User: The target here is a ProQ/FinO domain-containing protein from Vitreoscilla filiformis, and the binder is a 64-residue minibinder.
Target sequence: MVEAYKTWREYHPLAVGIFPDVRRIATGKGYSVRVAEKLIDMHTKRTKYVQALAQGGQRFRLDGTPDGEVTAEQREAAAQRLARRVEREAQSSNAG
Starting binder sequence: SSEEALREAEEERREEIRFIARDLLEFLRKNPDVSEREMVEGFAEMFEIDLDEFVSAVREVRSQ

Modelled complex:
């Protein structure tokens, strides 16, 4: 069923061309294209998503169909983003 | 036990929903031109969260 959002729900790396898929869903529900853009932006910035990129591997469309892969450069960049987030959080908790 | 495992899984699910709601509210504060209703409905749809449950989570987080 097209309604299954397994890749999104499970935070698997998204296909580079995922925007048209999300746009179709959003506009089919009567929402603006802007909403589709922001859904992707917010989802891809979540720590769980960045963690999935750092693990690497295949990228998937919303229904779980493989489409592309996380490159080594992308995996490393995601790992660096995670390290910076962990360091910032640790520094915030050390306000003693 | 099976009951303890189910309760822990439900607690984790609810915490994830609150985390999503928190991120959404932060985003909406920075982007006042974006419809809150459409974002709440869109996120509930994409994450397969019951809409009433997600609305309640957003309200709860906003009151914190």
């Amino acid at each position: 069923m097209v309604e299954a959002y397994k890749t999104w729900r499970e935070y698997h790396p998204l296909a580079v061309g995922i925007f048209p898929d999300v746009r179709r869903i959003a506009t089919g529900k009567g929402y603006s294209v802007r909403v589709a853009e922001k859904l992707i932006d917010m989802h891809t910035k979540r720590t769980k998503y960045v963690q999935a990129l750092a693990q690497g591997g295949q990228r998937f469309r919303l229904d779980g169909t493989p489409d592309g892969e996380v490159t080594a450069e992308q995996r490393e960049a995601a790992a660096q983003r995670l390290a910076r987030r962990v360091e910032r959080e640790a520094q915030s908790s050390n306000a003693g | 036990s099976s009951e303890e495992a189910l309760r822990e899984a439900e607690e984790e699910r609810r915490e994830e929903i609150r985390f999503i709601a928190r991120d959404l509210l932060e985003f909406l504060r920075k982007n006042p031109d974006v419809s809150e209703r459409e974002m709440v409905e869109g996120f509930a749809e994409m994450f397969e969260i019951d809409l009433d449950e997600f609305v309640s989570a957003v309200r709860e987080v906003r009151s914190q």
What does the binding site look like?

Reply: ProQ/FinO domains are best known for binding RNA. The site mixes basic residues (R9, K29, R34, K38, R46, K48) with aromatic and greasy ones (Y5, W8, Y11, I25, Y31, L39, M42, L62). The binder lays its first two helices and the loops beside them across this surface. Structures and binding effects alike come from computer models, not from experiments, so whether any design really binds is unknown.

User: Take a variant with two replacements, E to Q at position 16 and F to W at position 43. What changes?

Reply: In the starting design, E16 on helix 1 hydrogen-bonds to the target's Y11 and forms salt bridges with R46 and K48. F43 on helix 2 rests against L39 and M42. With both replaced, predicted affinity is lower, so the starting design stays the best. The model gives no reliable placement for the variant, so its contacts can't explain the drop, and neither replacement can be singled out.

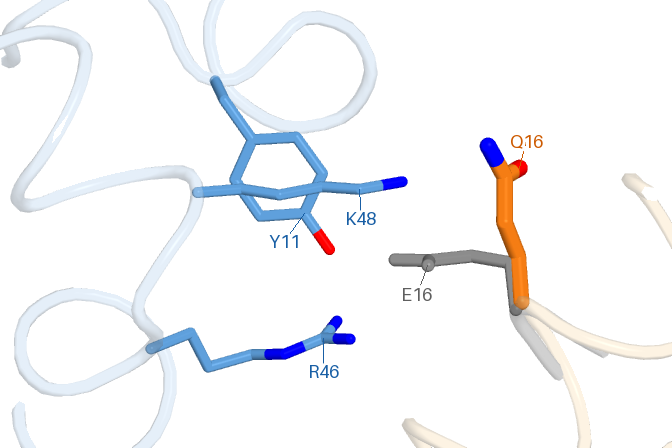
E16Q on helix 1, laid onto the earlier design's pose, with the old side chain gray, the new one orange and target residues Y11, R46 and K48 blue. The close-ups each come from a single predicted structure, whose polar contacts are dashed; the text goes by what most predictions agree on, which may be fewer bonds.

User: What about F to E at position 19 together with S to A at position 63?

Reply: F19, on helix 1, only grazes the target's R46, and S63 on helix 3 has no steady contact. Predicted affinity is far higher, and both replacements are carried forward. E19 still only grazes R46, but an acid plausibly suits this basic patch better than an exposed phenyl ring does. Elsewhere, V34 gains contact with K38, M39 with L39 and F47 with R9, while E16 loses its salt bridge with R46. The pair is not separated, so A63's share is unknown.

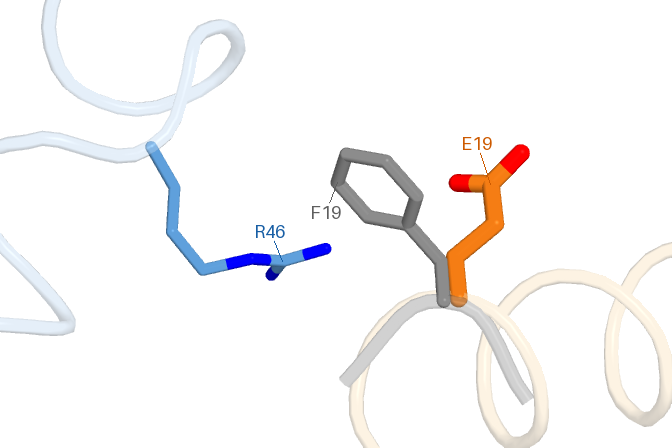
F19E beside the target's R46.

User: Now M to L at position 39?

Reply: M39 sits on helix 2, against the target's K38 and L39. This single replacement makes predicted affinity far lower, and M39 stays. L39 of the binder still touches the target's L39 but no longer reaches K38, probably because leucine is the shorter side chain.

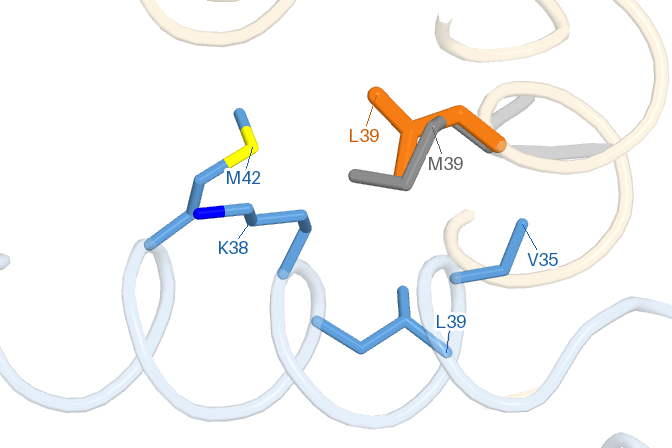
M39L with target residues V35, K38, L39 and M42.

User: And F to L at position 43?

Reply: In the best design so far, F43 touches the target's W8, L39 and M42. With leucine there, predicted affinity is higher, and L43 joins the design. It keeps L39 and M42 and gives up W8. A smaller, aliphatic side chain may simply suit those two greasy neighbors better.

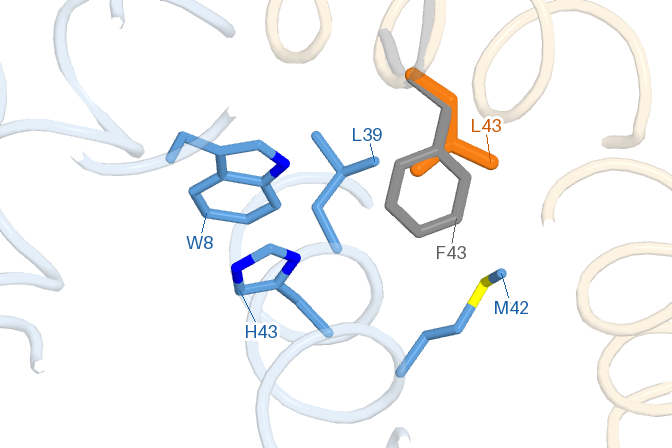
F43L with target residues W8, L39, M42 and H43.

User: Next, M to H at position 39 with E to A at position 48?

Reply: M39 still lies against the target's K38 and L39. E48, in the loop after helix 2, contacts Y5, hydrogen-bonds to its backbone and forms a salt bridge with R9. Predicted affinity is lower for this variant, so neither replacement is kept. The binder settles in a different pose: H39 hydrogen-bonds to Y31 and leans on it, while the backbone of A48 hydrogen-bonds to R46. The loss of the greasy M39 contacts may matter, but the two changes can't be told apart.

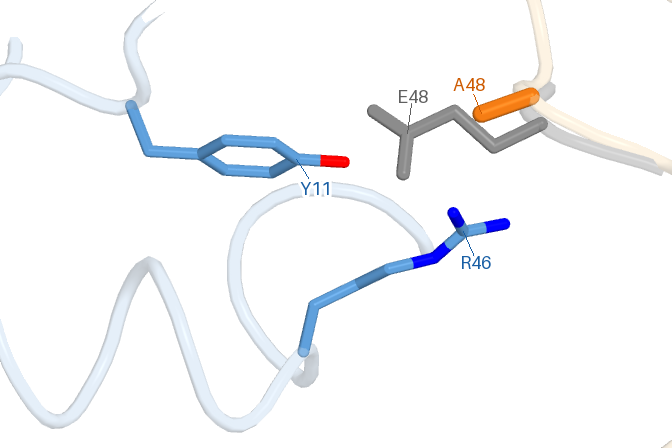
E48A, with the old binder laid onto the new pose, near target residues Y11 and R46.

User: How about F to G at position 27 and E to R at position 45?

Reply: F27 on helix 1 packs against the target's K38, D41 and M42. E45 on helix 2 contacts Y5 and K29, with a hydrogen bond to the first and a salt bridge to the second. The result is a far lower predicted affinity, and the design is left unchanged. The pose shifts, G27 has no steady contact and R45 merely brushes E3. Arginine would bring positive charge toward K29 and glycine removes a whole side chain, so either could contribute.

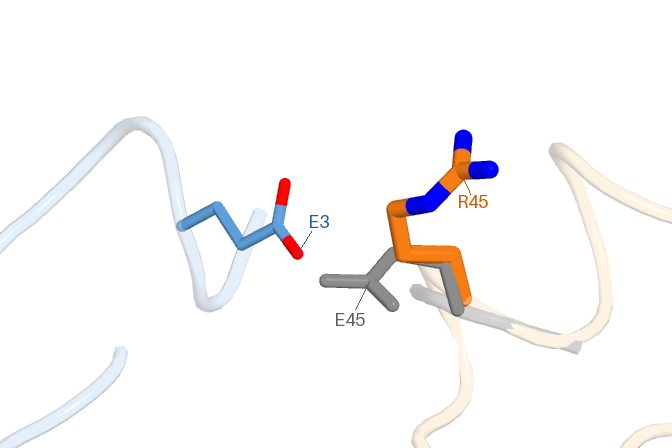
E45R, with the old binder laid onto the new pose, near the target's E3.

User: F to Y at position 47?

Reply: F47, on helix 2, nestles among the target's W8, R9, Y11 and H43. Tyrosine differs only by a hydroxyl, yet predicted affinity is lower and F47 stays. Y47 keeps W8, Y11 and H43, adds a hydrogen bond to H43 and loses R9. E48 also loses its hydrogen bond to the backbone of Y5, and E19 trades a salt bridge with K48 for one with R46. Perhaps the added polar group costs more in this largely aromatic pocket than its new hydrogen bond returns.

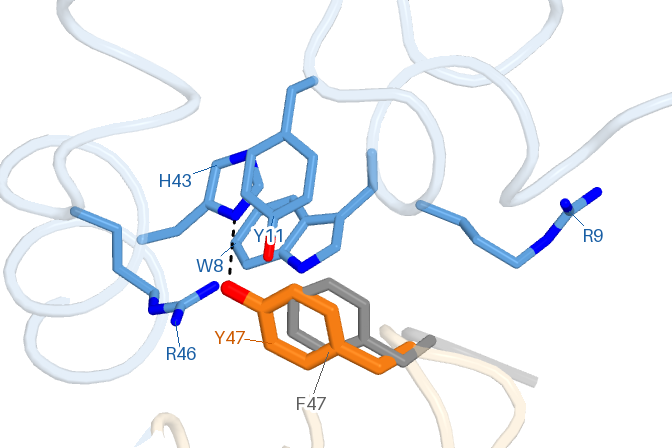
F47Y among target residues W8, R9, Y11, H43 and R46.

User: Then F to L at position 27 with E to L at position 45?

Reply: The old residues are the ones described before: F27 against K38, D41 and M42, and E45 bonded to Y5 and K29. Here predicted affinity is higher, and both leucines are carried forward. L27 keeps K38 and M42. L45 still lies against Y5 and K29, without the hydrogen bond or salt bridge, so greasy contact may serve there in place of charge. E19 now pairs with R46 instead of K48, D23 touches M42, and E38 hydrogen-bonds to the backbone of S32, while V34 loses K38. The gain belongs to the pair, not to either leucine alone.

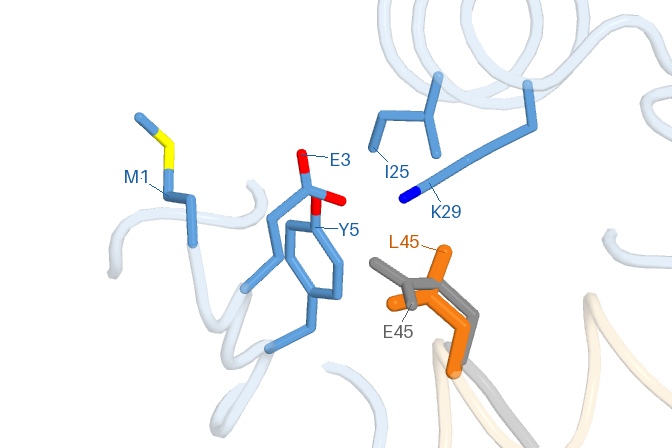
E45L with target residues M1, E3, Y5, I25 and K29.

User: M to G at position 46 and F to T at position 47?

Reply: M46, on helix 2, is surrounded by the target's Y5, W8, I25 and L62, and its neighbor F47 by W8, Y11 and H43. Predicted affinity is lower, and both original residues remain. G46 only skims W8 and R9, and T47 only skims Y11. The likely reason is the loss of two large nonpolar side chains, though their shares can't be split.

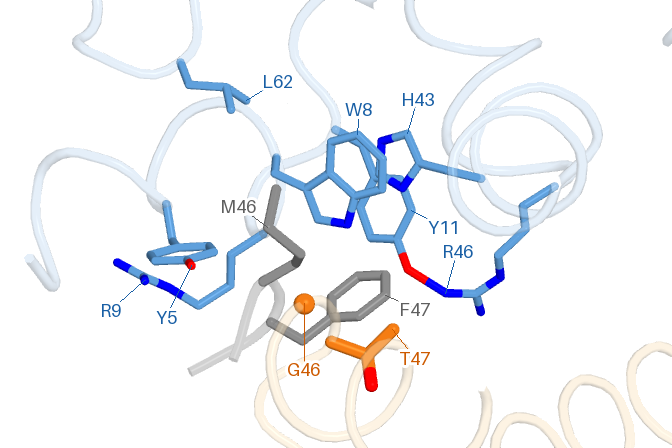
M46G and F47T with target residues Y5, W8, R9, Y11, H43, R46 and L62.

User: What does E to H at position 19 do?

Reply: E19 now holds a salt bridge with the target's R46. Histidine brings a far lower predicted affinity, so E19 stays. There is no dependable pose to read contacts from, but histidine lacks the negative charge that pairs with arginine, which probably matters.

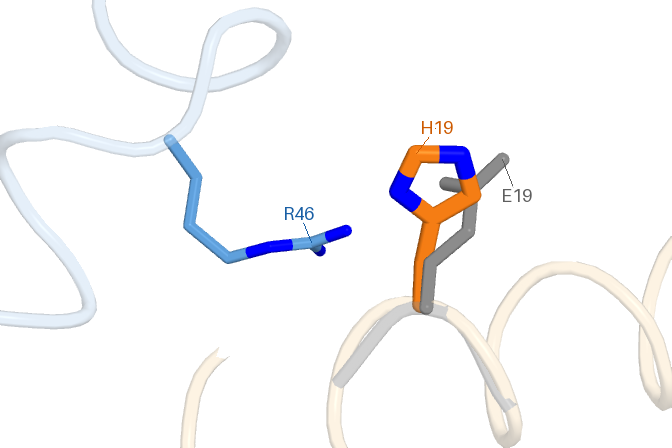
E19H, laid onto the earlier design's pose, beside the target's R46.

User: And E to R at position 48?

Reply: E48 touches the target's A4 and R9 and hydrogen-bonds to the backbone of Y5. Predicted affinity is essentially unchanged, and the replacement is not adopted. R48 lies against R9, like charge near like. The contacts don't explain why that costs so little.

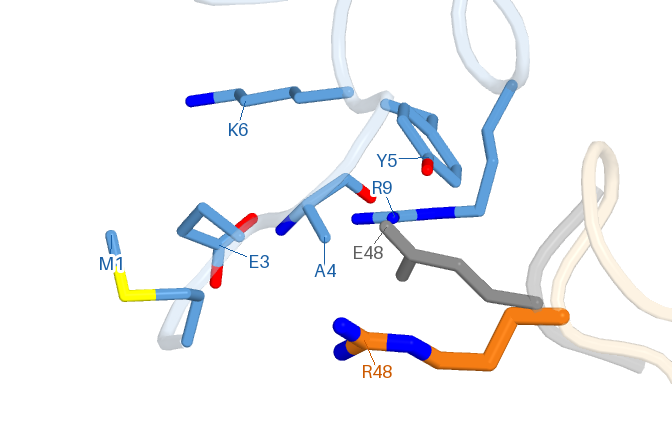
E48R with target residues M1, E3, A4, Y5, K6 and R9.

User: E to F at position 19 combined with E to L at position 38?

Reply: E19 pairs with R46. E38, on helix 2, packs against the target's Y31 and V35 and hydrogen-bonds to the backbone of S32. Losing both acids leaves predicted affinity far lower, and the design keeps them. The model offers no trustworthy pose. The loss of negative charge at position 19 is a plausible factor, but L38's part is unresolved.

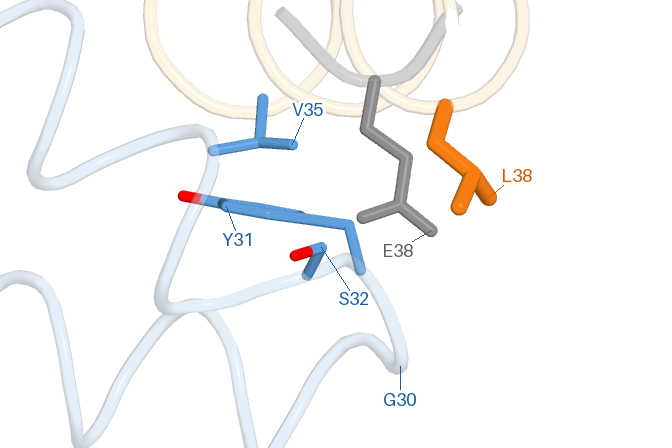
E38L with target residues G30, Y31, S32 and V35.

User: E to Y at position 16?

Reply: E16 hydrogen-bonds to the target's Y11 and forms salt bridges with R46 and K48. Predicted affinity barely moves, so E16 remains. Y16 keeps the hydrogen bond and packs on Y11 and K48, and that added contact may offset the lost charge pairs.

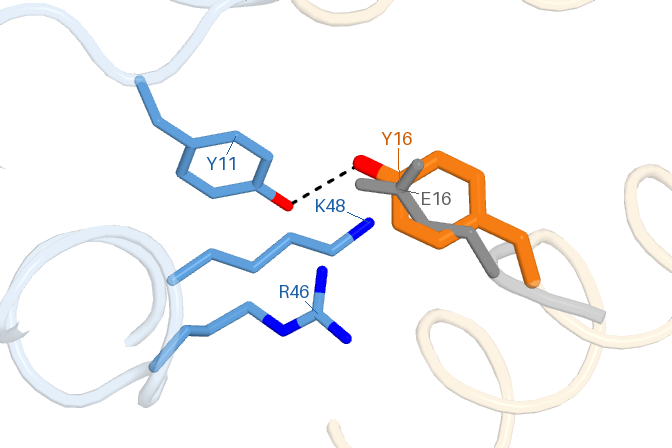
E16Y with target residues Y11, R46 and K48.

User: G to S at position 42 with E to Q at position 48?

Reply: G42, on helix 2, grazes the target's Y31 and L39, while E48 has the A4, R9 and Y5 contacts already described. Predicted affinity is about the same, and neither replacement is taken up. S42 packs on L39, Q48 keeps only R9, and N31 gains contact with K38. Small gains and losses may cancel.

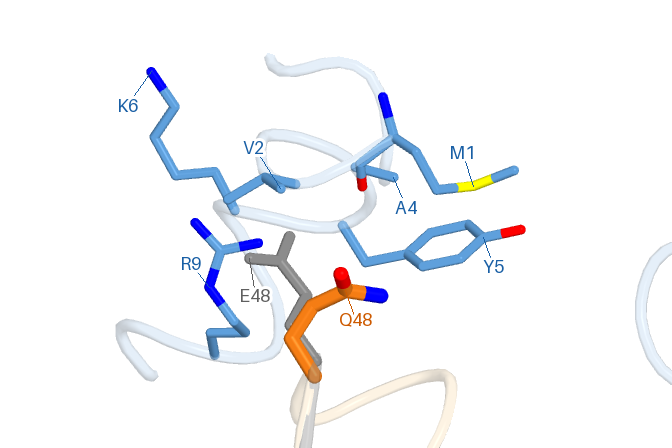
E48Q with target residues M1, V2, A4, Y5, K6 and R9.

User: V to M at position 34 and M to G at position 46?

Reply: V34, in the loop between helices 1 and 2, touches the target's R34. M46 fills the space among Y5, W8, I25 and L62. This variant has a far lower predicted affinity and is dropped. M34 reaches both R34 and K38, but G46 keeps only a backbone hydrogen bond to W8, and E16 loses its bond to Y11. The missing nonpolar side chain at 46 is a reasonable suspect, not an isolated cause.

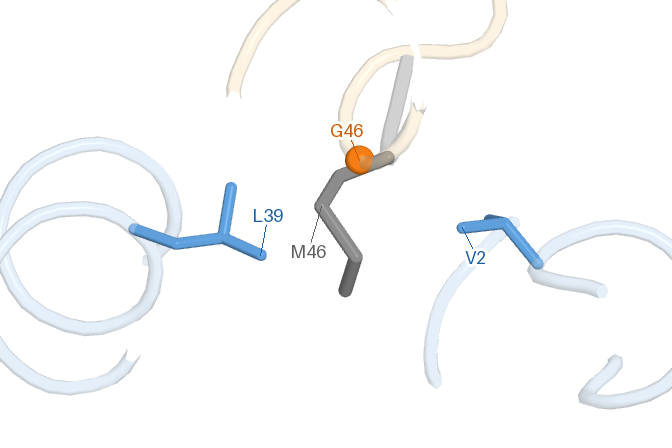
M46G, with the old binder laid onto the new pose, near target residues V2 and L39.

User: M to E at position 46, alone?

Reply: The same M46 contacts are at stake. Predicted affinity is far lower, so M46 stays. E46 forms a salt bridge with the target's K29, touches M1 and hydrogen-bonds to the backbone of M1 and V2, while E16 and E19 lose their salt bridges with K48 and R46. A charged side chain is probably a poor substitute for methionine's greasy contacts.

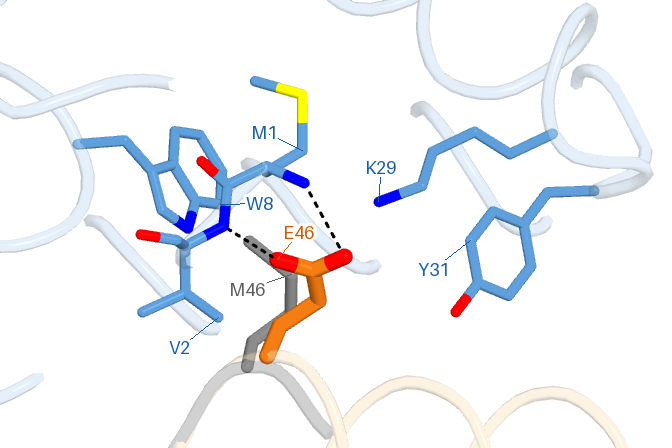
M46E, with the old binder laid onto the new pose, near target residues M1, V2, W8, K29 and Y31.

User: And D to G at position 33?

Reply: D33, in the loop between helices 1 and 2, forms a salt bridge with the target's R34. Predicted affinity is about the same without it, and D33 is retained. G33 only just meets R34, so this salt bridge seems to add little in the model.

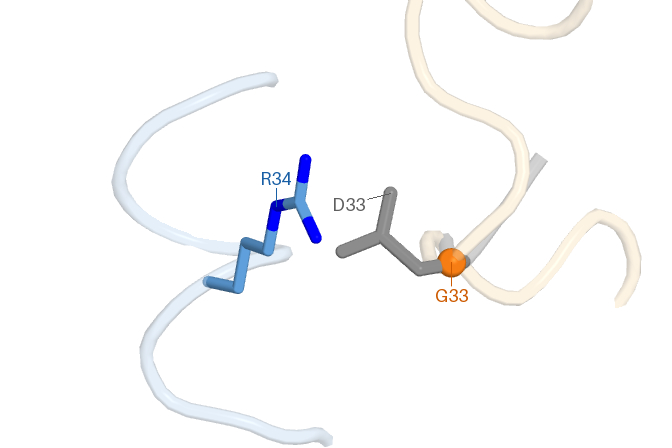
D33G beside the target's R34.

User: Which design ends up best overall?

Reply: It is the one carrying F19E, F27L, F43L, E45L and S63A. Its predicted affinity is far higher than the starting design's, and its modelled interface is confident.
Final binder sequence: SSEEALREAEEERREEIREIARDLLELLRKNPDVSEREMVEGLALMFEIDLDEFVSAVREVRAQ

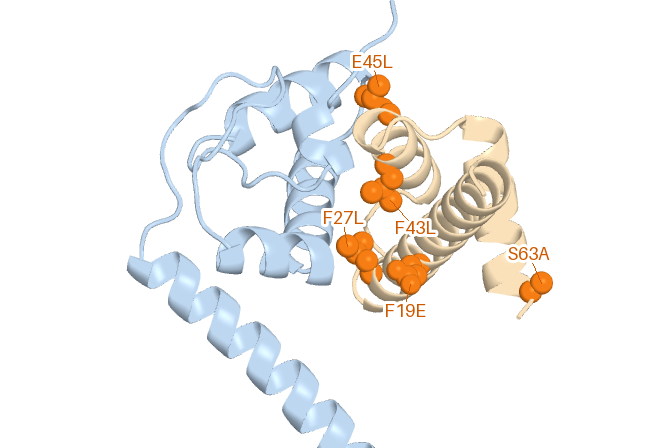
The whole final complex, target pale blue and binder pale orange, with side chains that differ from the start as orange spheres.

User: So what does this target want from a binder?

Reply: The predictions favor a greasy core on helix 2, with acid beside it on helix 1. Position 46 calls for a large nonpolar side chain among Y5, W8, I25 and L62: glutamate alone is costly, and glycine appears only in weaker pairs. Position 47 favors phenylalanine near W8, Y11 and H43, since even a hydroxyl lowers predicted affinity. Position 39 favors methionine along K38 and L39, and leucine is no substitute. Position 43 favors leucine over phenylalanine against L39 and M42.

Position 19 favors glutamate near R46, and histidine there is strongly disfavored. Leucines at 27 and 45 help as a pair, with their separate shares unknown, as is that of A63. Positions 16, 33 and 48 look more forgiving: tyrosine, glycine and arginine, respectively, change little when tried alone. What to avoid, then, is charge at 46, added polarity at 47 and the loss of the acid at 19.